Side-chain edits in a minibinder directed at a Micrococcales thioredoxin

A tryptophan, lying in a loop just before the active-site cysteines, was the most distinctive residue of the site studied on this thioredoxin from Micrococcales. The binder was a helical protein of 66 residues. All structures and outcomes described here were computed, and none was measured at the bench.

Target sequence: MTAKATTSATFEQDVLQADGPVLVDFWAEWCGPCRMVSPVLDEIAAENPDKITVLKLNVDENPDLAMKYQITSIPAMKVFDKGEVKTSIIGAKPKFALEQDLADYLK

Starting binder sequence: DRLREFVLAATREIQRTKDEQGPRAGRALARRRLRELERSPDAESPEDLARMLRYYRLGIRLRFNQ

Folding the sequences together gives this model.
Amino acid sequence: MTAKATTSATFEQDVLQADGPVLVDFWAEWCGPCRMVSPVLDEIAAENPDKITVLKLNVDENPDLAMKYQITSIPAMKVFDKGEVKTSIIGAKPKFALEQDLADYLK
Amino acid sequence: DRLREFVLAATREIQRTKDEQGPRAGRALARRRLRELERSPDAESPEDLARMLRYYRLGIRLRFNQ
């Protein structure tokens, strides 16, 4: 199961107005580590469907959002809740480390 | 938007060049495409060009300065 894409056109509804926490995975096609992190995030979302939503944002296709949220390296993940960034995670990590970073949302 | 399309196409070409010919070739192409963007007659306004240049430079920074 692959997480849904979000874009500049849909971000307000998909992320800022969402009813619960949303993890946005900032990625690009050329980013090898992004491809390694993506399936781990998909697993976490699948295991926690009522607790967190995972969406993906391509920084090449949506540079305005990448700039707005100050993305200076990828992979980068930001958890949004109630329209605000609550947690930022930078860099590829194994599943257990990501789960620790997300513990407040997964319980 | 022709500038947005230029930026997207250029960044794909730069990525391909980096992958196939190495980072030095990719950076050289990036500099060449930057000059083309700076001189583009297709800008709807100076503000639009400035925004596209910032987007372009972000894409290059992510590819070469991580």

In the starting model, the target's Trp30 was met by Gln15 from the binder's first helix and by Leu62 and Arg63 from its third. Further residues of that third helix, Arg54, Tyr55 and Leu58, lay against a short target helix bearing Pro63, Asp64, Ala66 and Met67, while the binder's terminal Gln66 rested on target Ser73. Each mutant carried one edit to the binder and was compared with the current lead, initially the starting design.

1. Glu38, in the binder's second helix and without lasting contact with the target, was changed to Arg. The mutant ranked higher and became the current lead. Arg38 made no lasting contact either, so the contacts did not explain the gain, although the charge reversal may have acted at a distance or within the binder.

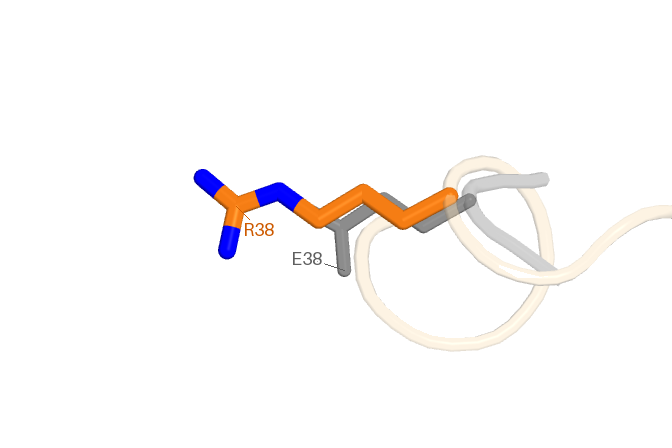
Glu38 to Arg, with no target residue near enough to draw; in the close-ups, the old side chain is gray, the new one orange and target residues blue. Throughout, dashed lines are the polar contacts of just the one model drawn; a bond that most other predictions lack is treated as absent in the text.

2. The edit Tyr55 to Arg replaced a third-helix ring that lay against the target's Pro63, Asp64 and Met67. Computed binding went down sharply. Arg55 kept Pro63 and formed a salt bridge with Asp64, but neither it nor binder Arg54 now packed against Met67, and binder Arg4 lost a hydrogen bond to the backbone of target Glu61. In this lead, the charge pair apparently could not compensate for those losses.

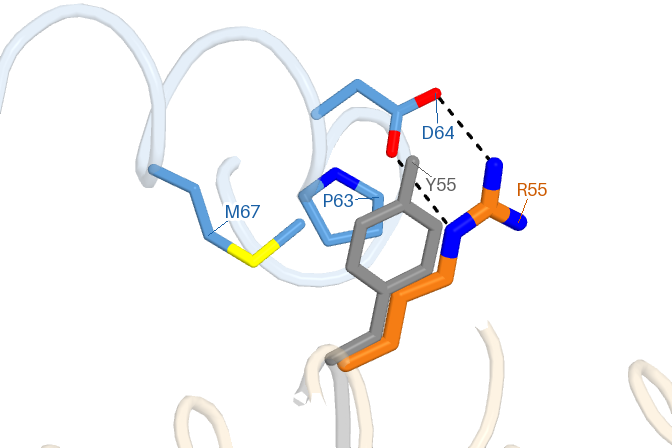
Tyr55 to Arg, beside target Pro63, Asp64 and Met67.

3. Arg4, the first-helix residue that hydrogen-bonded to the backbone of target Glu61, was edited to Met. This mutant was a poorer predicted binder. Met4 and binder Leu8 both settled against target Pro63, while Arg54 left Met67. Methionine has no side-chain donor, and the added nonpolar contact seemed an inadequate substitute for a polar group near this acidic loop.

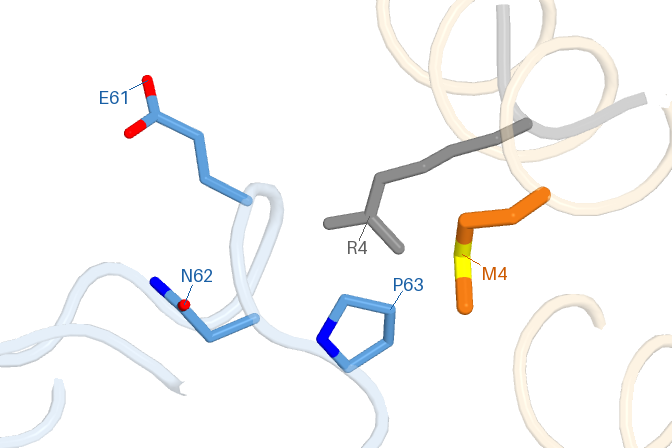
Arg4 to Met, with target Glu61, Asn62 and Pro63.

4. The edit Arg4 to Lys altered the same partner of the Glu61 backbone. The ranking was essentially unchanged, and Arg4 was retained. Lys4 only grazed Glu61. Taken with the methionine result, this suggested that a positive charge here mattered more than the particular hydrogen bond.

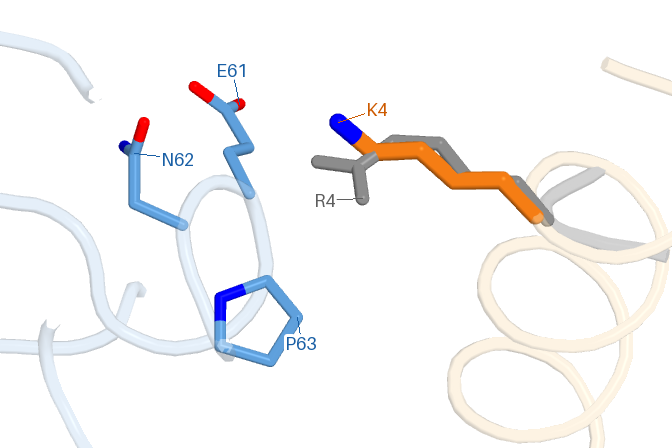
Arg4 to Lys, with target Glu61, Asn62 and Pro63.

5. Tyr55 to Lys exchanged the ring covering target Pro63, Asp64 and Met67 for a flexible, charged chain. The edit was predicted to weaken binding greatly. The mutant could not be placed on the target with confidence, so its contacts were unknown; loss of the broad aromatic surface was a plausible cause.

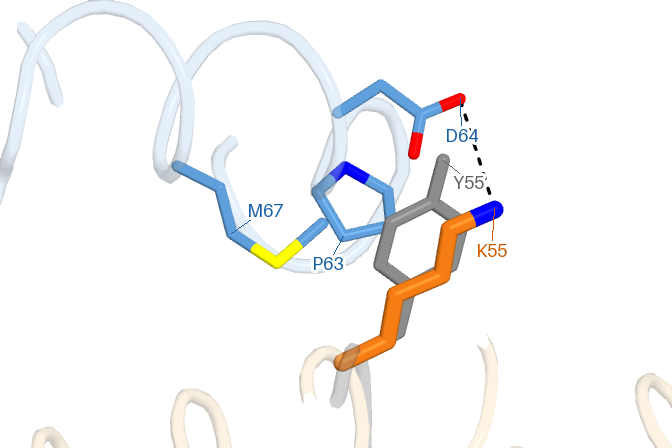
Tyr55 to Lys, near target Pro63, Asp64 and Met67.

6. Leu62, which sat among the target's Trp30, Val59, Thr72 and Ser73, was changed to Arg. The mutant ranked far lower, and no reliable complex emerged. A long, charged side chain probably suited neither the shape nor the largely nonpolar character of the space that leucine had filled.

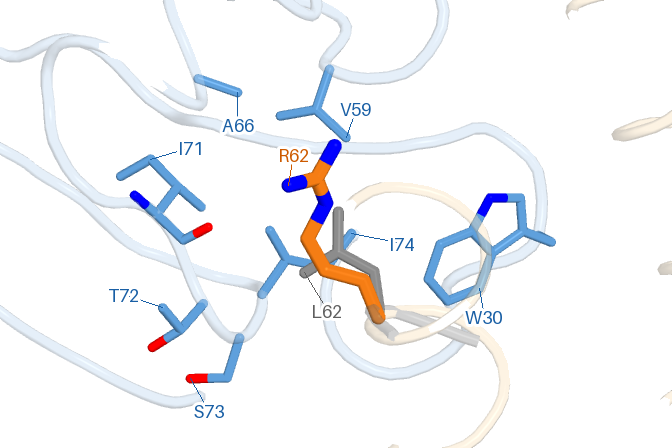
Leu62 to Arg, overlaid on the earlier design's pose, with target residues including Trp30, Val59, Thr72 and Ser73.

7. In the edit Tyr55 to Asn, a small neutral amide took the place of the ring on target Pro63, Asp64 and Met67. Computed binding fell steeply, and the binder's position became uncertain. Since asparagine is uncharged, the earlier losses at this position were more simply attributed to missing packing than to added charge alone.

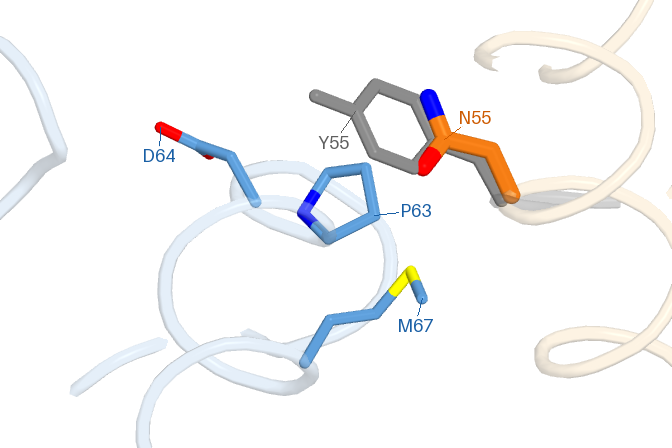
Tyr55 to Asn, overlaid on the earlier design's pose, with target Pro63, Asp64 and Met67.

8. Leu58, a third-helix residue touching target Ala66 and Met67, was edited to Phe. The result was a much better predicted binder, which became the current lead. Phe58 kept both partners and also reached Pro63, although binder Arg54 no longer packed against Met67. The larger, flat ring probably covered the nonpolar face of the target helix more completely.

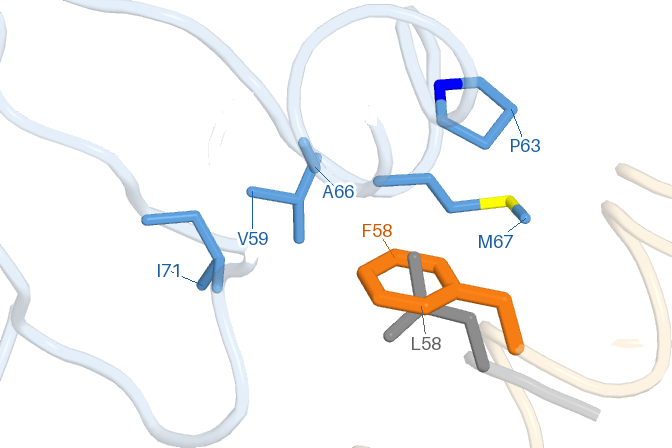
Leu58 to Phe, among target Val59, Pro63, Ala66, Met67 and Ile71.

9. Tyr55 to Arg was made again, now in the lead carrying Phe58, where the tyrosine still touched target Pro63, Asp64 and Met67. Computed binding stayed about level, and Tyr55 was kept. As before, Arg55 contacted Pro63 and paired with Asp64, and Arg4 lost its bond to Glu61. The two backgrounds differed only at position 58, suggesting that phenylalanine's cover of Pro63 and Met67 had made the tyrosine less necessary.

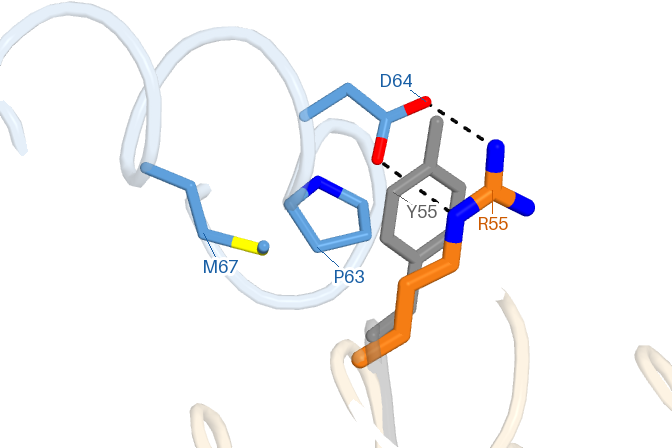
Tyr55 to Arg in the Phe58 background, beside target Pro63, Asp64 and Met67.

10. Gln66, at the binder's C-terminus, was changed to Lys. In the current lead it lay against target Trp30 and Ser73 and hydrogen-bonded to the backbone of Ile74. The mutant ranked much lower. Lys66 held no persistent contact with the target. An amide can both donate and accept hydrogen bonds, whereas lysine only donates, which may have made it a poor match for this stretch of backbone.

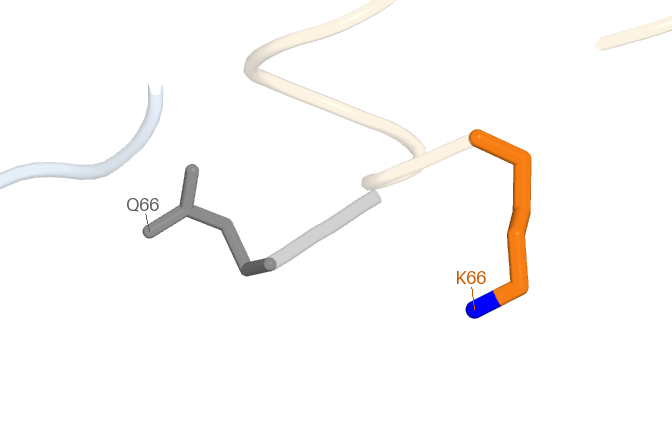
Gln66 to Lys, with the old binder overlaid on the new pose and no target residue near enough to draw.

11. Phe58 to Ile put a branched aliphatic side chain in place of the ring spanning target Pro63, Ala66 and Met67. This was predicted to weaken binding substantially. Ile58 reached only Met67, and neither the return of binder Arg54 to Met67 nor a new contact between binder Leu62 and target Ile71 made up the difference. The position seemed to reward reach and shape as well as hydrophobicity.

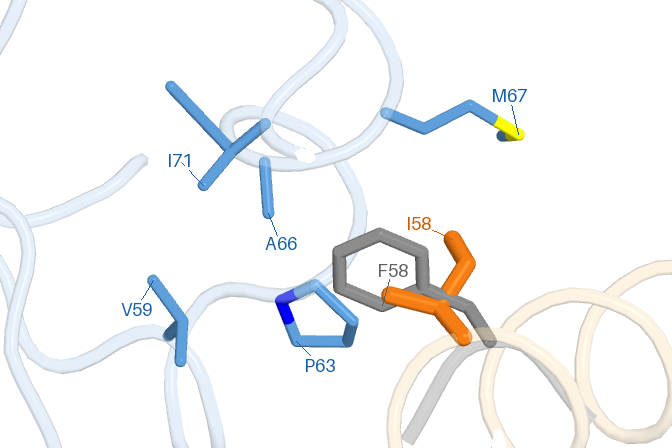
Phe58 to Ile, among target Val59, Pro63, Ala66, Met67 and Ile71.

12. Thr11, in the first helix, had no regular partner on the target and was edited to Lys. Computed binding went up, and the mutant became the current lead. Lys11 lay along target Asp60, forming a salt bridge with its carboxylate and a hydrogen bond to its backbone. The longer, positive side chain apparently bridged a gap that threonine could not.

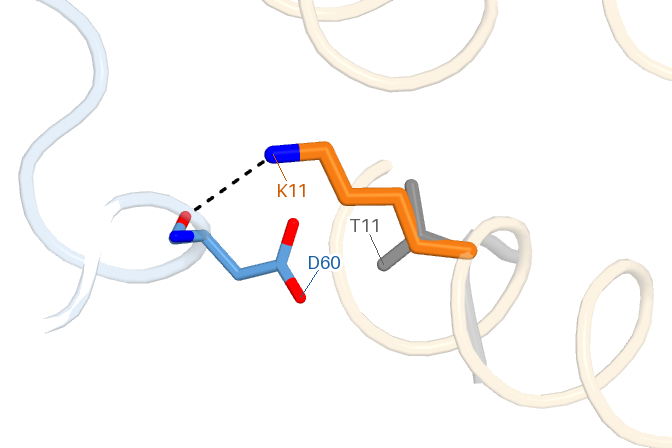
Thr11 to Lys, next to target Asp60.

13. Arg63 to Ala shortened a third-helix residue that rested on target Trp30 and formed a salt bridge with Asp60. The mutant was a far poorer predicted binder. Ala63 still touched Trp30, and binder Leu8 gained contact with Asp60, but the arginine's salt bridge was gone. Lys11 was evidently not enough to replace it, though reduced cover of the tryptophan may also have contributed.

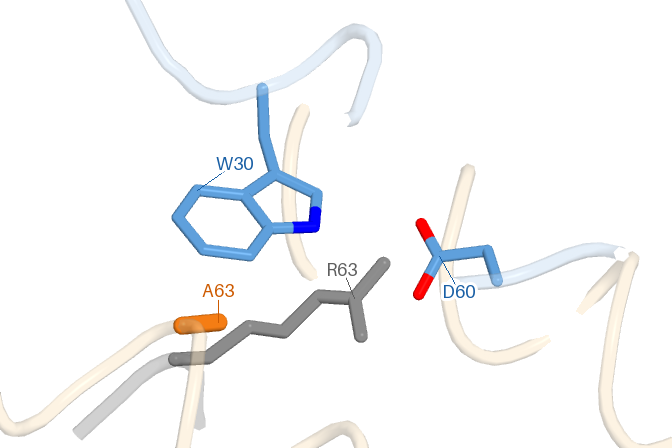
Arg63 to Ala, with target Trp30 and Asp60.

14. Asp48, a third-helix residue with no sustained target contact, was changed to Glu. The ranking scarcely moved, and the edit was not carried forward. Glu48 also stayed clear of the target, as might be expected of a charge-preserving change outside the interface.

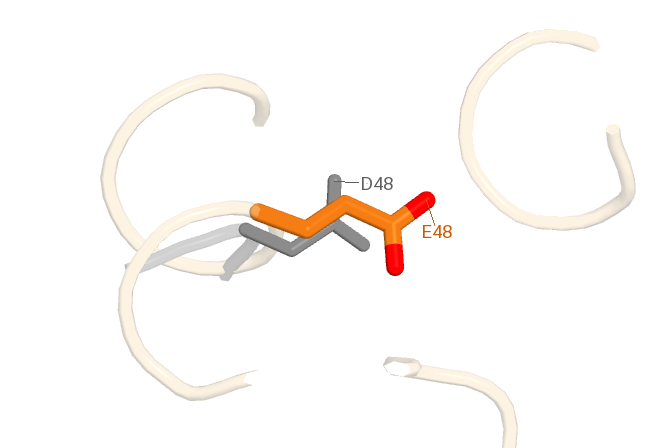
Asp48 to Glu, with no target residue near enough to draw.

15. The edit Leu62 to Ser placed a small hydroxyl-bearing residue where leucine had met target Trp30, Val59, Thr72 and Ser73. Predicted binding dropped heavily, leaving no dependable model of the complex. Serine presumably left this space underfilled and offered little nonpolar surface to the tryptophan and valine.

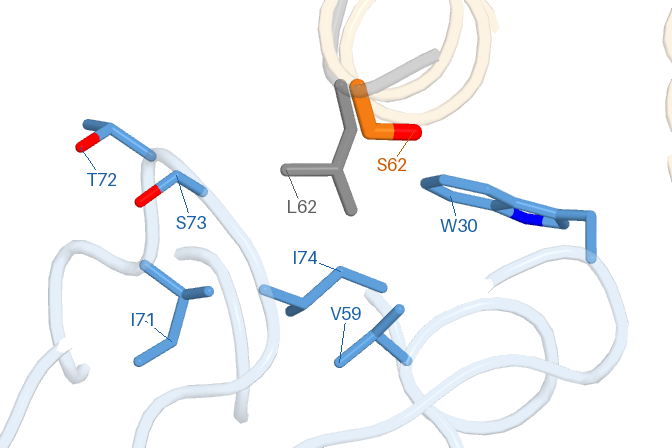
Leu62 to Ser, overlaid on the earlier design's pose, with target residues including Trp30, Val59, Thr72 and Ser73.

16. Gln15, which leaned on target Trp30 from the first helix, was edited to Leu. The mutant ranked lower. Leu15 still met Trp30, but binder Lys11 lost its packing and backbone hydrogen bond at Asp60, and Phe58 lost Pro63. The branched side chain may have shifted the binder enough to disturb contacts elsewhere.

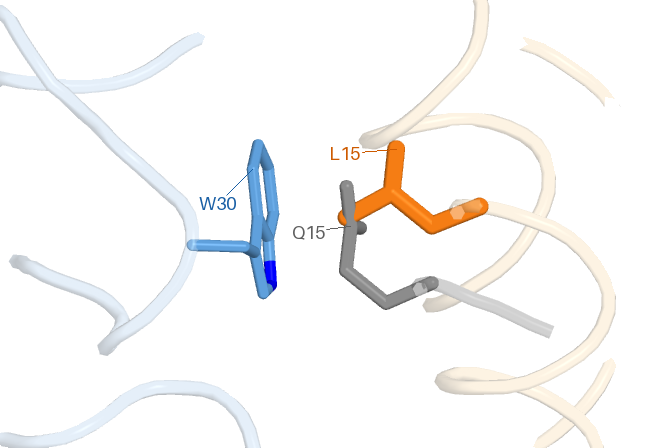
Gln15 to Leu, against target Trp30.

17. Arg54, which in the current lead only brushed target Met67, was changed to Ile. The edit was predicted to weaken binding severely, and the mutant had no well-defined placement. So marginal a contact did not account for the loss. The arginine may have contributed through its charge or by supporting the third helix, for which β-branched isoleucine is less suited.

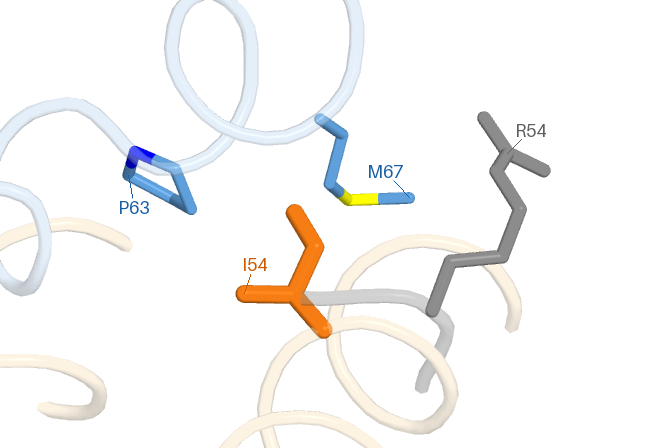
Arg54 to Ile, overlaid on the earlier design's pose, with target Pro63 and Met67.

18. Leu62 to Tyr introduced an aromatic ring at the position bordered by target Trp30, Val59, Thr72 and Ser73. Computed binding went down markedly, and the complex could not be modelled with confidence. Tyrosine was probably too bulky or too polar. With arginine and serine also disfavored, the space appeared closely matched to leucine.

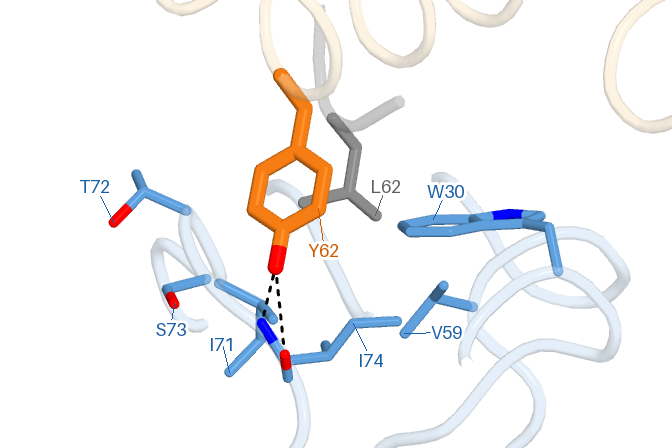
Leu62 to Tyr, with target residues including Trp30, Val59, Thr72 and Ser73.

The best design overall was the lead from mutant 12, which combined Glu38 to Arg, Leu58 to Phe and Thr11 to Lys. It ranked far higher than the starting design, and its interface was predicted with confidence.

Final binder sequence: DRLREFVLAAKREIQRTKDEQGPRAGRALARRRLRELRRSPDAESPEDLARMLRYYRFGIRLRFNQ

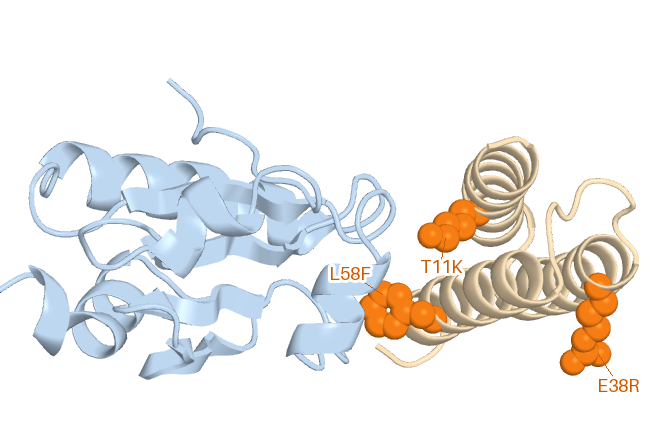
The whole final complex, with the target in pale blue, the binder in pale orange and the side chains that differ from the start as orange spheres.

The predictions favored a binder that packed closely around the target's Trp30 and along its short helix. Binder position 62 called for a medium-sized aliphatic side chain, with leucine preferred to the charged, small polar and aromatic alternatives tried. Over target Pro63, Ala66 and Met67, phenylalanine at binder position 58 was better than leucine or isoleucine. Tyrosine was the safest choice at position 55, where arginine was tolerated only alongside Phe58.

Around this core, the models favored positive side chains facing the target's Asp60 and Glu61: Lys11, Arg63, and either arginine or lysine at position 4. Glutamine was preferred at position 15, beside Trp30, and at position 66, where it reached the backbone of target Ile74. Arginine was also favored at binder positions 38 and 54, for reasons the contacts left open. The changes to avoid, by these predictions, were shrinking or overfilling position 62, reducing cover of the target helix, substituting lysine for the terminal glutamine, and trading the polar residues at the rim for nonpolar ones.